# A nanobody at the N-terminal helix of PrtN

The target, pyocin activator protein PrtN: MNTQFALLAQYETTTIPLKDVCEEFFGVKKNTAEQQAKAGTFPVPTFKLRDSERSPTLIHVSDLAEYIDARYKQAKEEWTAVNTPAA

The starting binder, a nanobody: QVQLQESGGGLVQAGGSLRLSCTTSGFTSSLKLVSWFRQAPGEEREFVGAIIPKLGHTDYADSVKGRFTISRDNAKNTFYLQMNSLKTEDTAVYYCAAMTGVNVFRPGLEAYDYWGQGTQVTVSS

Backbone model:
């Protein structure tokens, strides 16, 4: 089961509110995440469905899955470089 | 008490088709994920495919893509595995499994809270 499918099962939507994932996956509080989204500096693309301050800031599930997979791959390569015995 | 029960297994010739059913009962909360697994003798359980009941999205192992289809009966608590173009390599005990909570960080088989007892599928050459 791939990461995107698991996220779909967990959140039951393709468009996930930024506030629901910013702390767990990105380590920032919701106000900071909103500021980064407005500044265009958040690590994954963000968007709104409407031009309104009250419209939630969203992340697409595919971009979150890509972010998770990339972080895992990097960490695994670093771990492997340190922990693989000489063959 | 939550229960899963598979049915529809049997003997079929290679190239044939078979439809498995997984009947769910006793659930007080929504199922988040329903999956099919299989296990050949002497091997570990292998993922076959999954469906997200609320969304209808499915995912499949590469070995069965294009041949197997998972669906649900909207009026019943039943999930189906339609197996087409069967090969002798598909011979296994098939299990349905379910979760009521999903966490992307949990390990594979241990993430499933509920398992059926399995149904045998035998594909003859």

The site ran from the target's M1 and N2, along a helix bearing F5, A6, L7, L8, A9 and Q10, to E12 in the following loop. Target E24 and F25 contributed from another helix. The binder's CDR1 and CDR2 loops gathered around F5 and formed salt bridges to E12, while CDR3 spanned both helices. Numbering is sequential along each chain and follows no antibody scheme.

All structures and binding effects here were predicted by computation, and none was measured. Each step made one substitution in the incumbent, the best design up to that point.

## Around the target's N-terminal residues

In step 1, H57D in CDR2 raised predicted affinity above that of the starting design. The histidine had only grazed target F5 and L8, whereas the aspartate settled against L8. The shorter side chain may have fitted better, although a leucine offers no obvious reason to prefer a charge. H57D was carried forward.

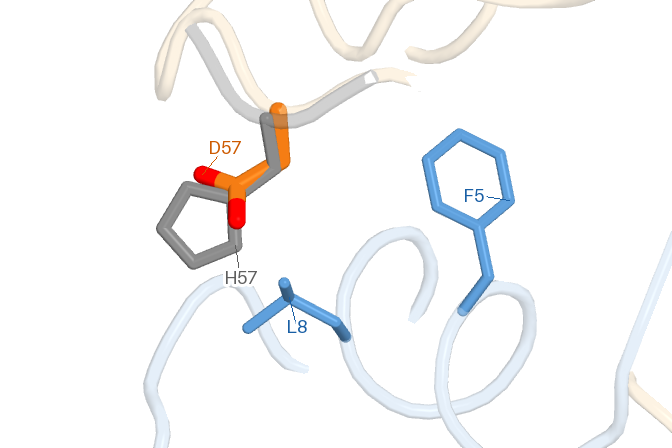
H57D beside target F5 and L8, with the old side chain gray, the new one orange and target residues blue. Only one of the repeated predictions is pictured each time, with dashes for its possible hydrogen bonds; the text goes by what most predictions agree on, which may be fewer bonds.

Step 2 made P107L in CDR3, and next to the incumbent this variant was predicted to bind better. Proline had made no lasting contact, but leucine reached target M1. A flexible hydrocarbon side chain suits methionine, which plausibly explains the gain. P107L joined H57D in the incumbent.

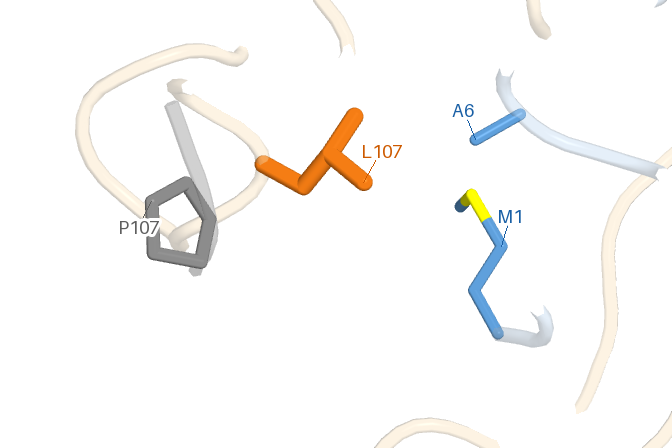
P107L with target M1 and A6.

With V102I in CDR3, step 3, modelled engagement of the target waned. Both side chains lay against target A9 and Q10, so the contacts did not explain the loss. There may have been too little room for isoleucine's extra carbon. Valine stayed.

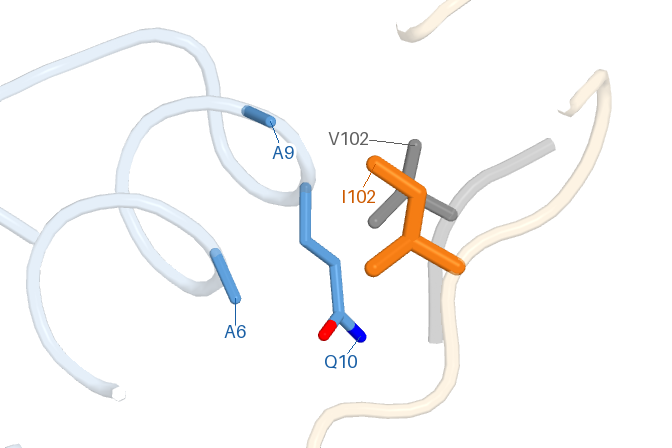
V102I with target A6, A9 and Q10.

In step 4, I52V in CDR2 left the binder predicted to stick about as before. Valine kept isoleucine's contacts with target F5, L8 and A9, suggesting that the smaller branched side chain sufficed. Binder K32 and K54 traded their salt bridges to target E12 for simple contact, without evident net cost. I52 was retained, since a tie left the incumbent in place.

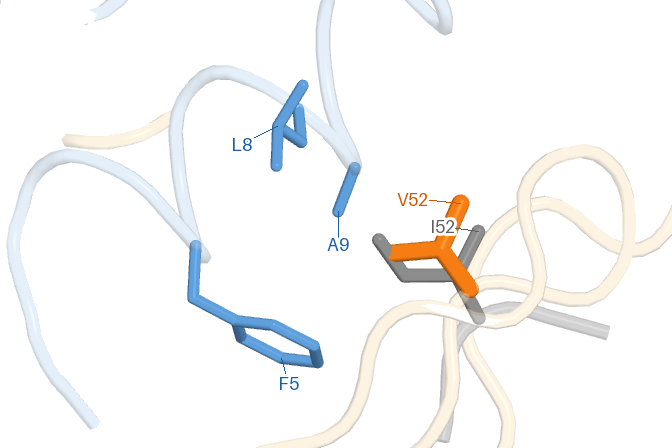
I52V with target F5, L8 and A9.

Step 5 placed D59L in CDR2: predicted binding was flat against the incumbent. The incumbent's aspartate touched target F5 and hydrogen-bonded to N2, including its backbone. Leucine gave up those bonds, kept F5 and added target M1, perhaps exchanging polar contact for nonpolar contact of similar worth.

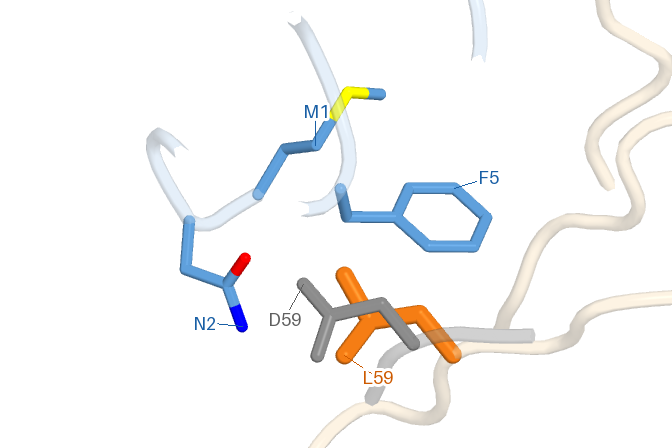
D59L with target M1, N2 and F5.

Under D59S, step 6, computed binding was preserved. Serine also lost the bonds to target N2 and stayed against F5, but gained no contact with M1. Leucine may therefore have had little to compensate for: the N2 bonds appeared dispensable. D59 remained.

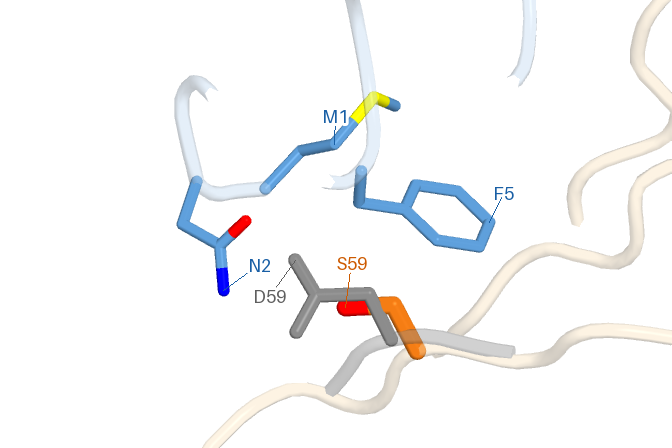
D59S with target M1, N2 and F5.

## CDR3 across the two helices

In step 7, the F105H variant's predicted affinity stayed level with the incumbent's. Histidine kept the contacts with target E24 and F25 and added a hydrogen bond to E24. Either ring seemed acceptable, perhaps because the new bond only repaid the cost of taking polar groups out of water. F105 was kept.

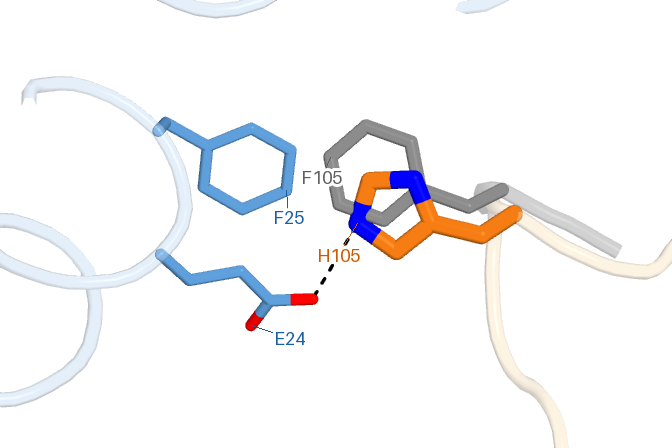
F105H with target E24 and F25.

Step 8 made Y112W, and the variant was expected to bind about as well as the incumbent. Tyrosine had brushed target M1, and the larger tryptophan rested more fully against it. Extra contact with a chain terminus, which is often mobile, may have been worth little here. The substitution was not adopted.

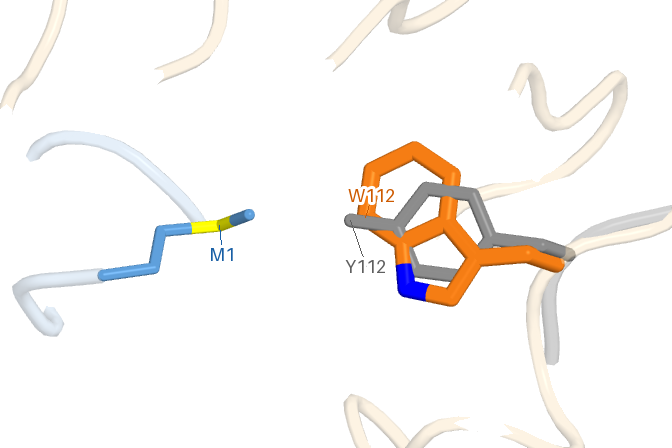
Y112W with target M1.

With V104H, step 9, predicted engagement weakened. Valine had nestled among target A6, L7 and F25 while its backbone hydrogen-bonded to Q10. Histidine lost all of this and only skimmed Q10 and E24. The binder also shifted, with its L33 leaving target F5. A larger, polar ring apparently could not occupy the nonpolar recess between the helices.

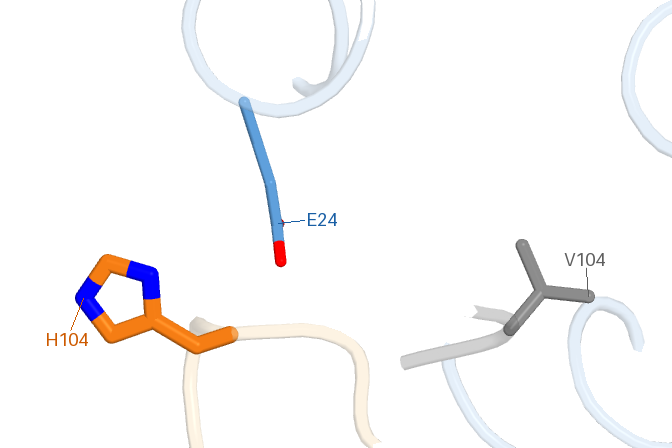
V104H with target E24, the old binder superimposed on the new pose.

In step 10, V104N made the modelled binder stick far less tightly. Asparagine likewise lost the recess and the backbone bond, and binder V102 came away from target A9 and Q10. Since asparagine is close to valine in size, bulk alone could not explain both results, and the likelier common cause was polarity. V104 stayed.

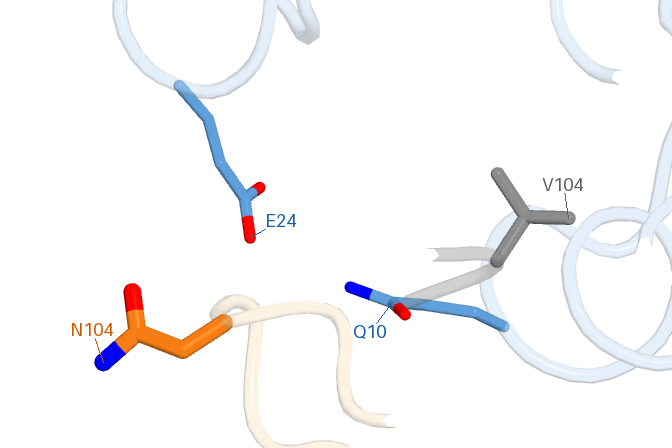
V104N with target Q10 and E24, the old binder superimposed on the new pose.

## The surroundings of target M1 and F5

Step 11 put T58F in CDR2: computed binding was essentially unchanged. Threonine had lain at the fringe of target F5, and phenylalanine made no more of that contact. An aromatic ring near another does not guarantee stacking, which also requires the right orientation. The incumbent stood.

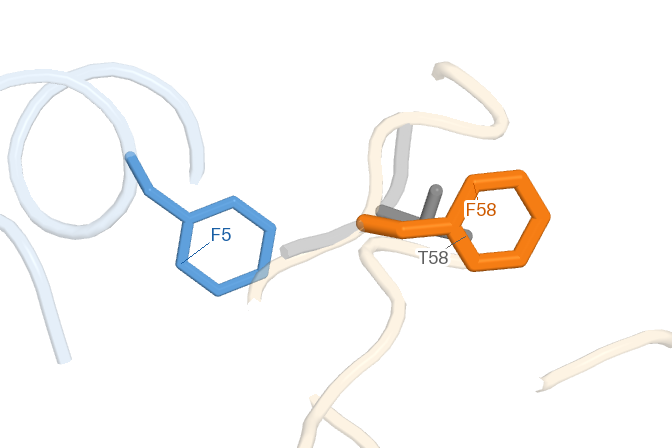
T58F with target F5.

Under L107V in CDR3, step 12, predicted binding was maintained. Valine still reached target M1, as leucine had. Together with step 2, this suggested that either aliphatic side chain served better than proline and that exact length mattered little. L107 remained.

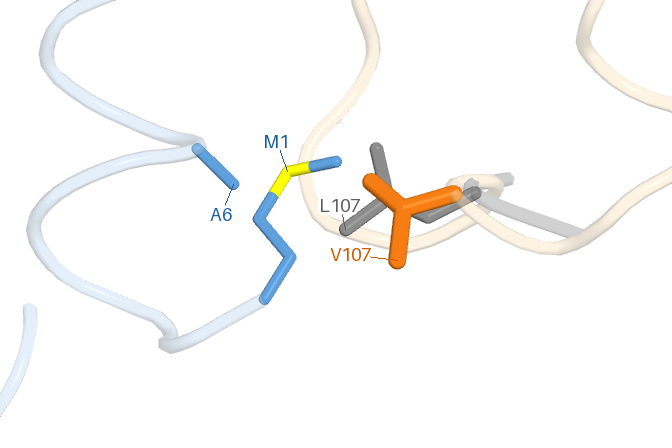
L107V with target M1 and A6.

In step 13, I51P in CDR2 sank predicted affinity far below the incumbent's. Isoleucine had made only glancing contact with target F5, and the variant could not be placed reliably on the target, so its contacts were unknown. Proline restricts the backbone and removes an amide hydrogen. It may have distorted the segment that presents binder A50 and I52 to F5, and it was discarded.

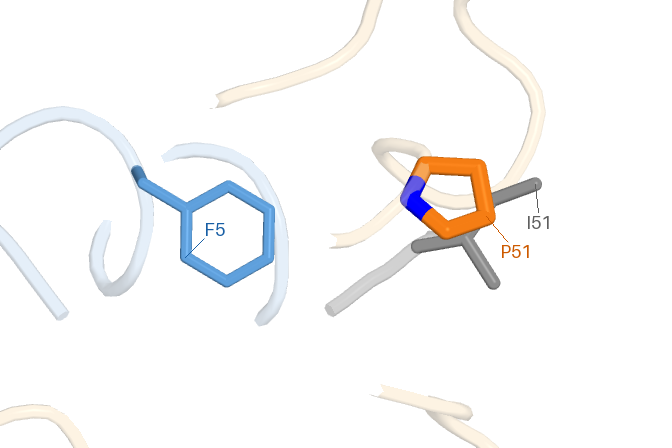
I51P with target F5.

Step 14 made T58M, and variant and incumbent were predicted to bind about equally well. Methionine, like threonine and phenylalanine, scarcely met target F5. Similar results from such different side chains suggested that this one contributed little to the interface. T58 was kept.

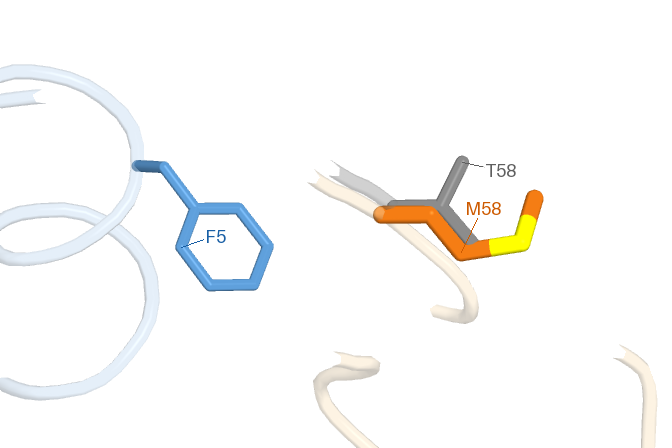
T58M with target F5.

With Y112D in CDR3, step 15, computed engagement declined. Tyrosine's light touch on target M1 disappeared, and aspartate found no stable partner on the target. Since tryptophan had been tolerated, an aromatic ring may have helped to shelter M1 or support CDR3 in a way that a small charged group could not. Y112 stayed.

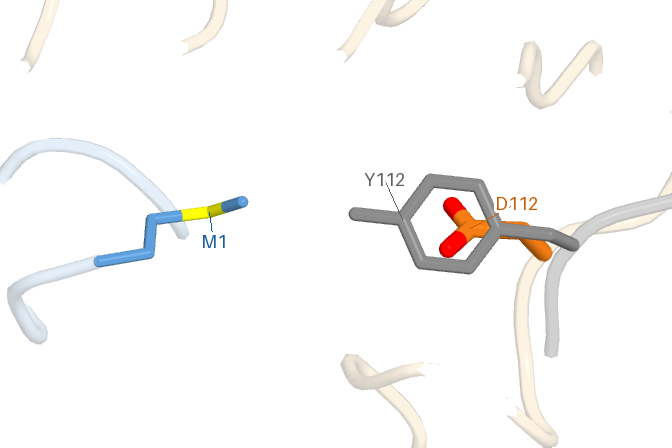
Y112D with target M1.

In step 16, L33H in CDR1 left the binder predicted to hold the target far less tightly. Histidine still touched target M1 and F5, as leucine had, but binder framework residue F47 lost M1 and binder D59 lost its bonds to N2. Those bonds had seemed dispensable, so the likelier cost was a polar ring against nonpolar side chains. Leucine was retained.

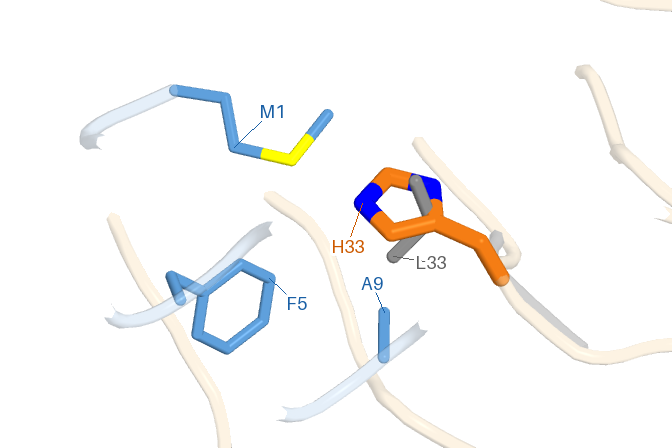
L33H with target M1, F5 and A9.

## Along the helix from F5 to Q10

Step 17 placed V102N in CDR3: predicted binding was sharply down against the incumbent. Asparagine kept valine's contact with target Q10 but lost A9. New hydrogen bonds from binder K32 and N103 to Q10 accompanied the loss of K32's salt bridge to E12 and D59's bonds to N2. Read alongside V102I, this suggested a need for both valine's size and its nonpolar surface, and valine remained.

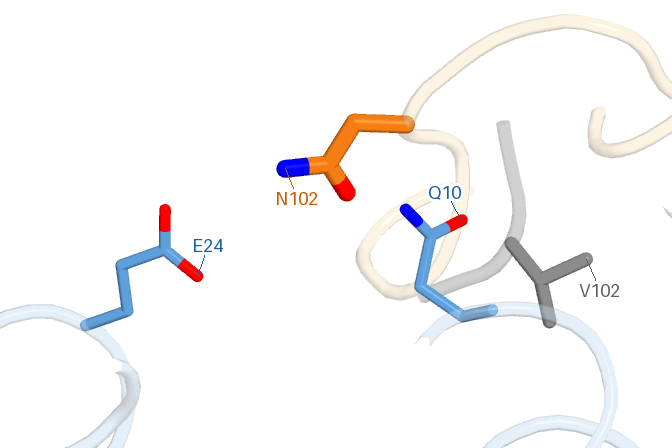
V102N with target Q10 and E24, the old binder superimposed on the new pose.

Under A50Y in CDR2, step 18, modelled binding was severely impaired. Alanine had sat against target F5. Tyrosine touched both F5 and M1, but binder L33 lost F5 and binder F47 lost M1. The large ring probably crowded out its neighbours, gaining contact for itself at the expense of the overall fit. A50 was kept.

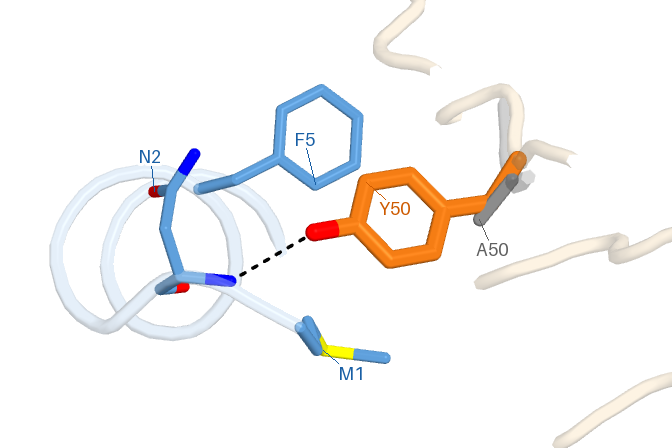
A50Y with target M1, N2 and F5.

In step 19, N103H in CDR3 lifted predicted affinity above the incumbent's. Asparagine had hardly reached target Q10, whereas histidine lay against it and hydrogen-bonded to target E24, although binder F105 lost its own contact with E24. The ring plausibly supplied the reach and polarity to link these polar residues on separate helices. N103H was carried forward.

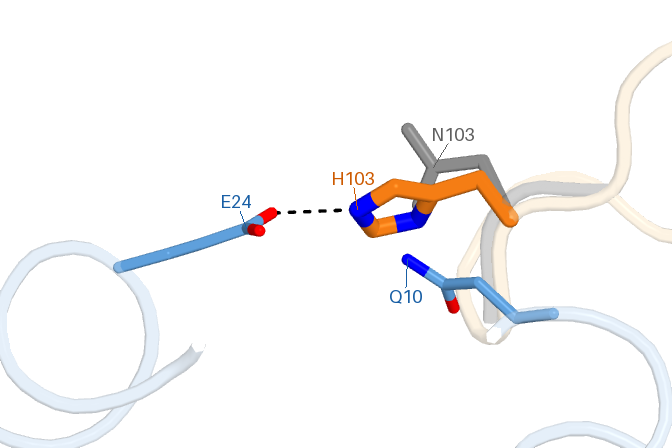
N103H with target Q10 and E24.

## The interface as a whole

The best design combined H57D, P107L and N103H. It was predicted to bind far better than the start, and its interface was modelled with confidence.

Its sequence: QVQLQESGGGLVQAGGSLRLSCTTSGFTSSLKLVSWFRQAPGEEREFVGAIIPKLGDTDYADSVKGRFTISRDNAKNTFYLQMNSLKTEDTAVYYCAAMTGVHVFRLGLEAYDYWGQGTQVTVSS

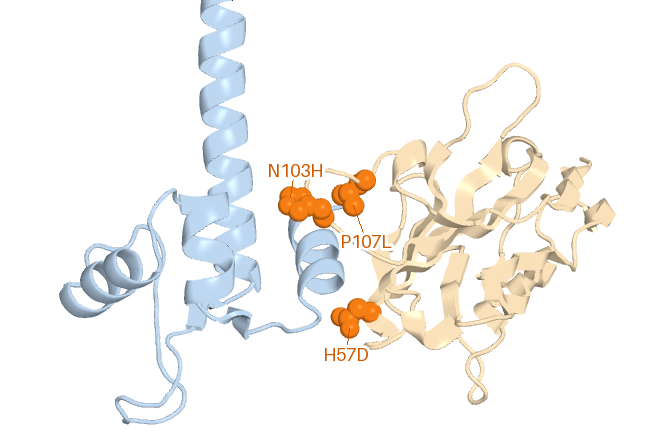
The final complex, with the target pale blue, the binder pale orange and side chains that differ from the start as orange spheres.

The predictions favored a closely fitted, nonpolar core against the target's N-terminal helix. On the binder, that meant leucine at 33 against target M1 and F5, a small alanine at 50 beside F5, and isoleucine or valine at 52 over F5, L8 and A9. In CDR3 they favored valine at 102 against target A9 and Q10, valine at 104 among A6, L7 and F25, and leucine or valine at 107 against M1.

Around that core, the predictions preferred aspartate to histidine at binder position 57, and histidine to asparagine at 103, where it met target Q10 and E24. They accepted either ring tried at 105 and either aromatic residue at 112, and were indifferent among the side chains tried at 58 and 59. Binder K32 and K54 faced target E12, though their salt bridges did not appear essential.

What the predictions advised against was polarity at binder positions 33, 102 and 104, added bulk at 50 and 102, proline at 51, and aspartate in place of the aromatic ring at 112.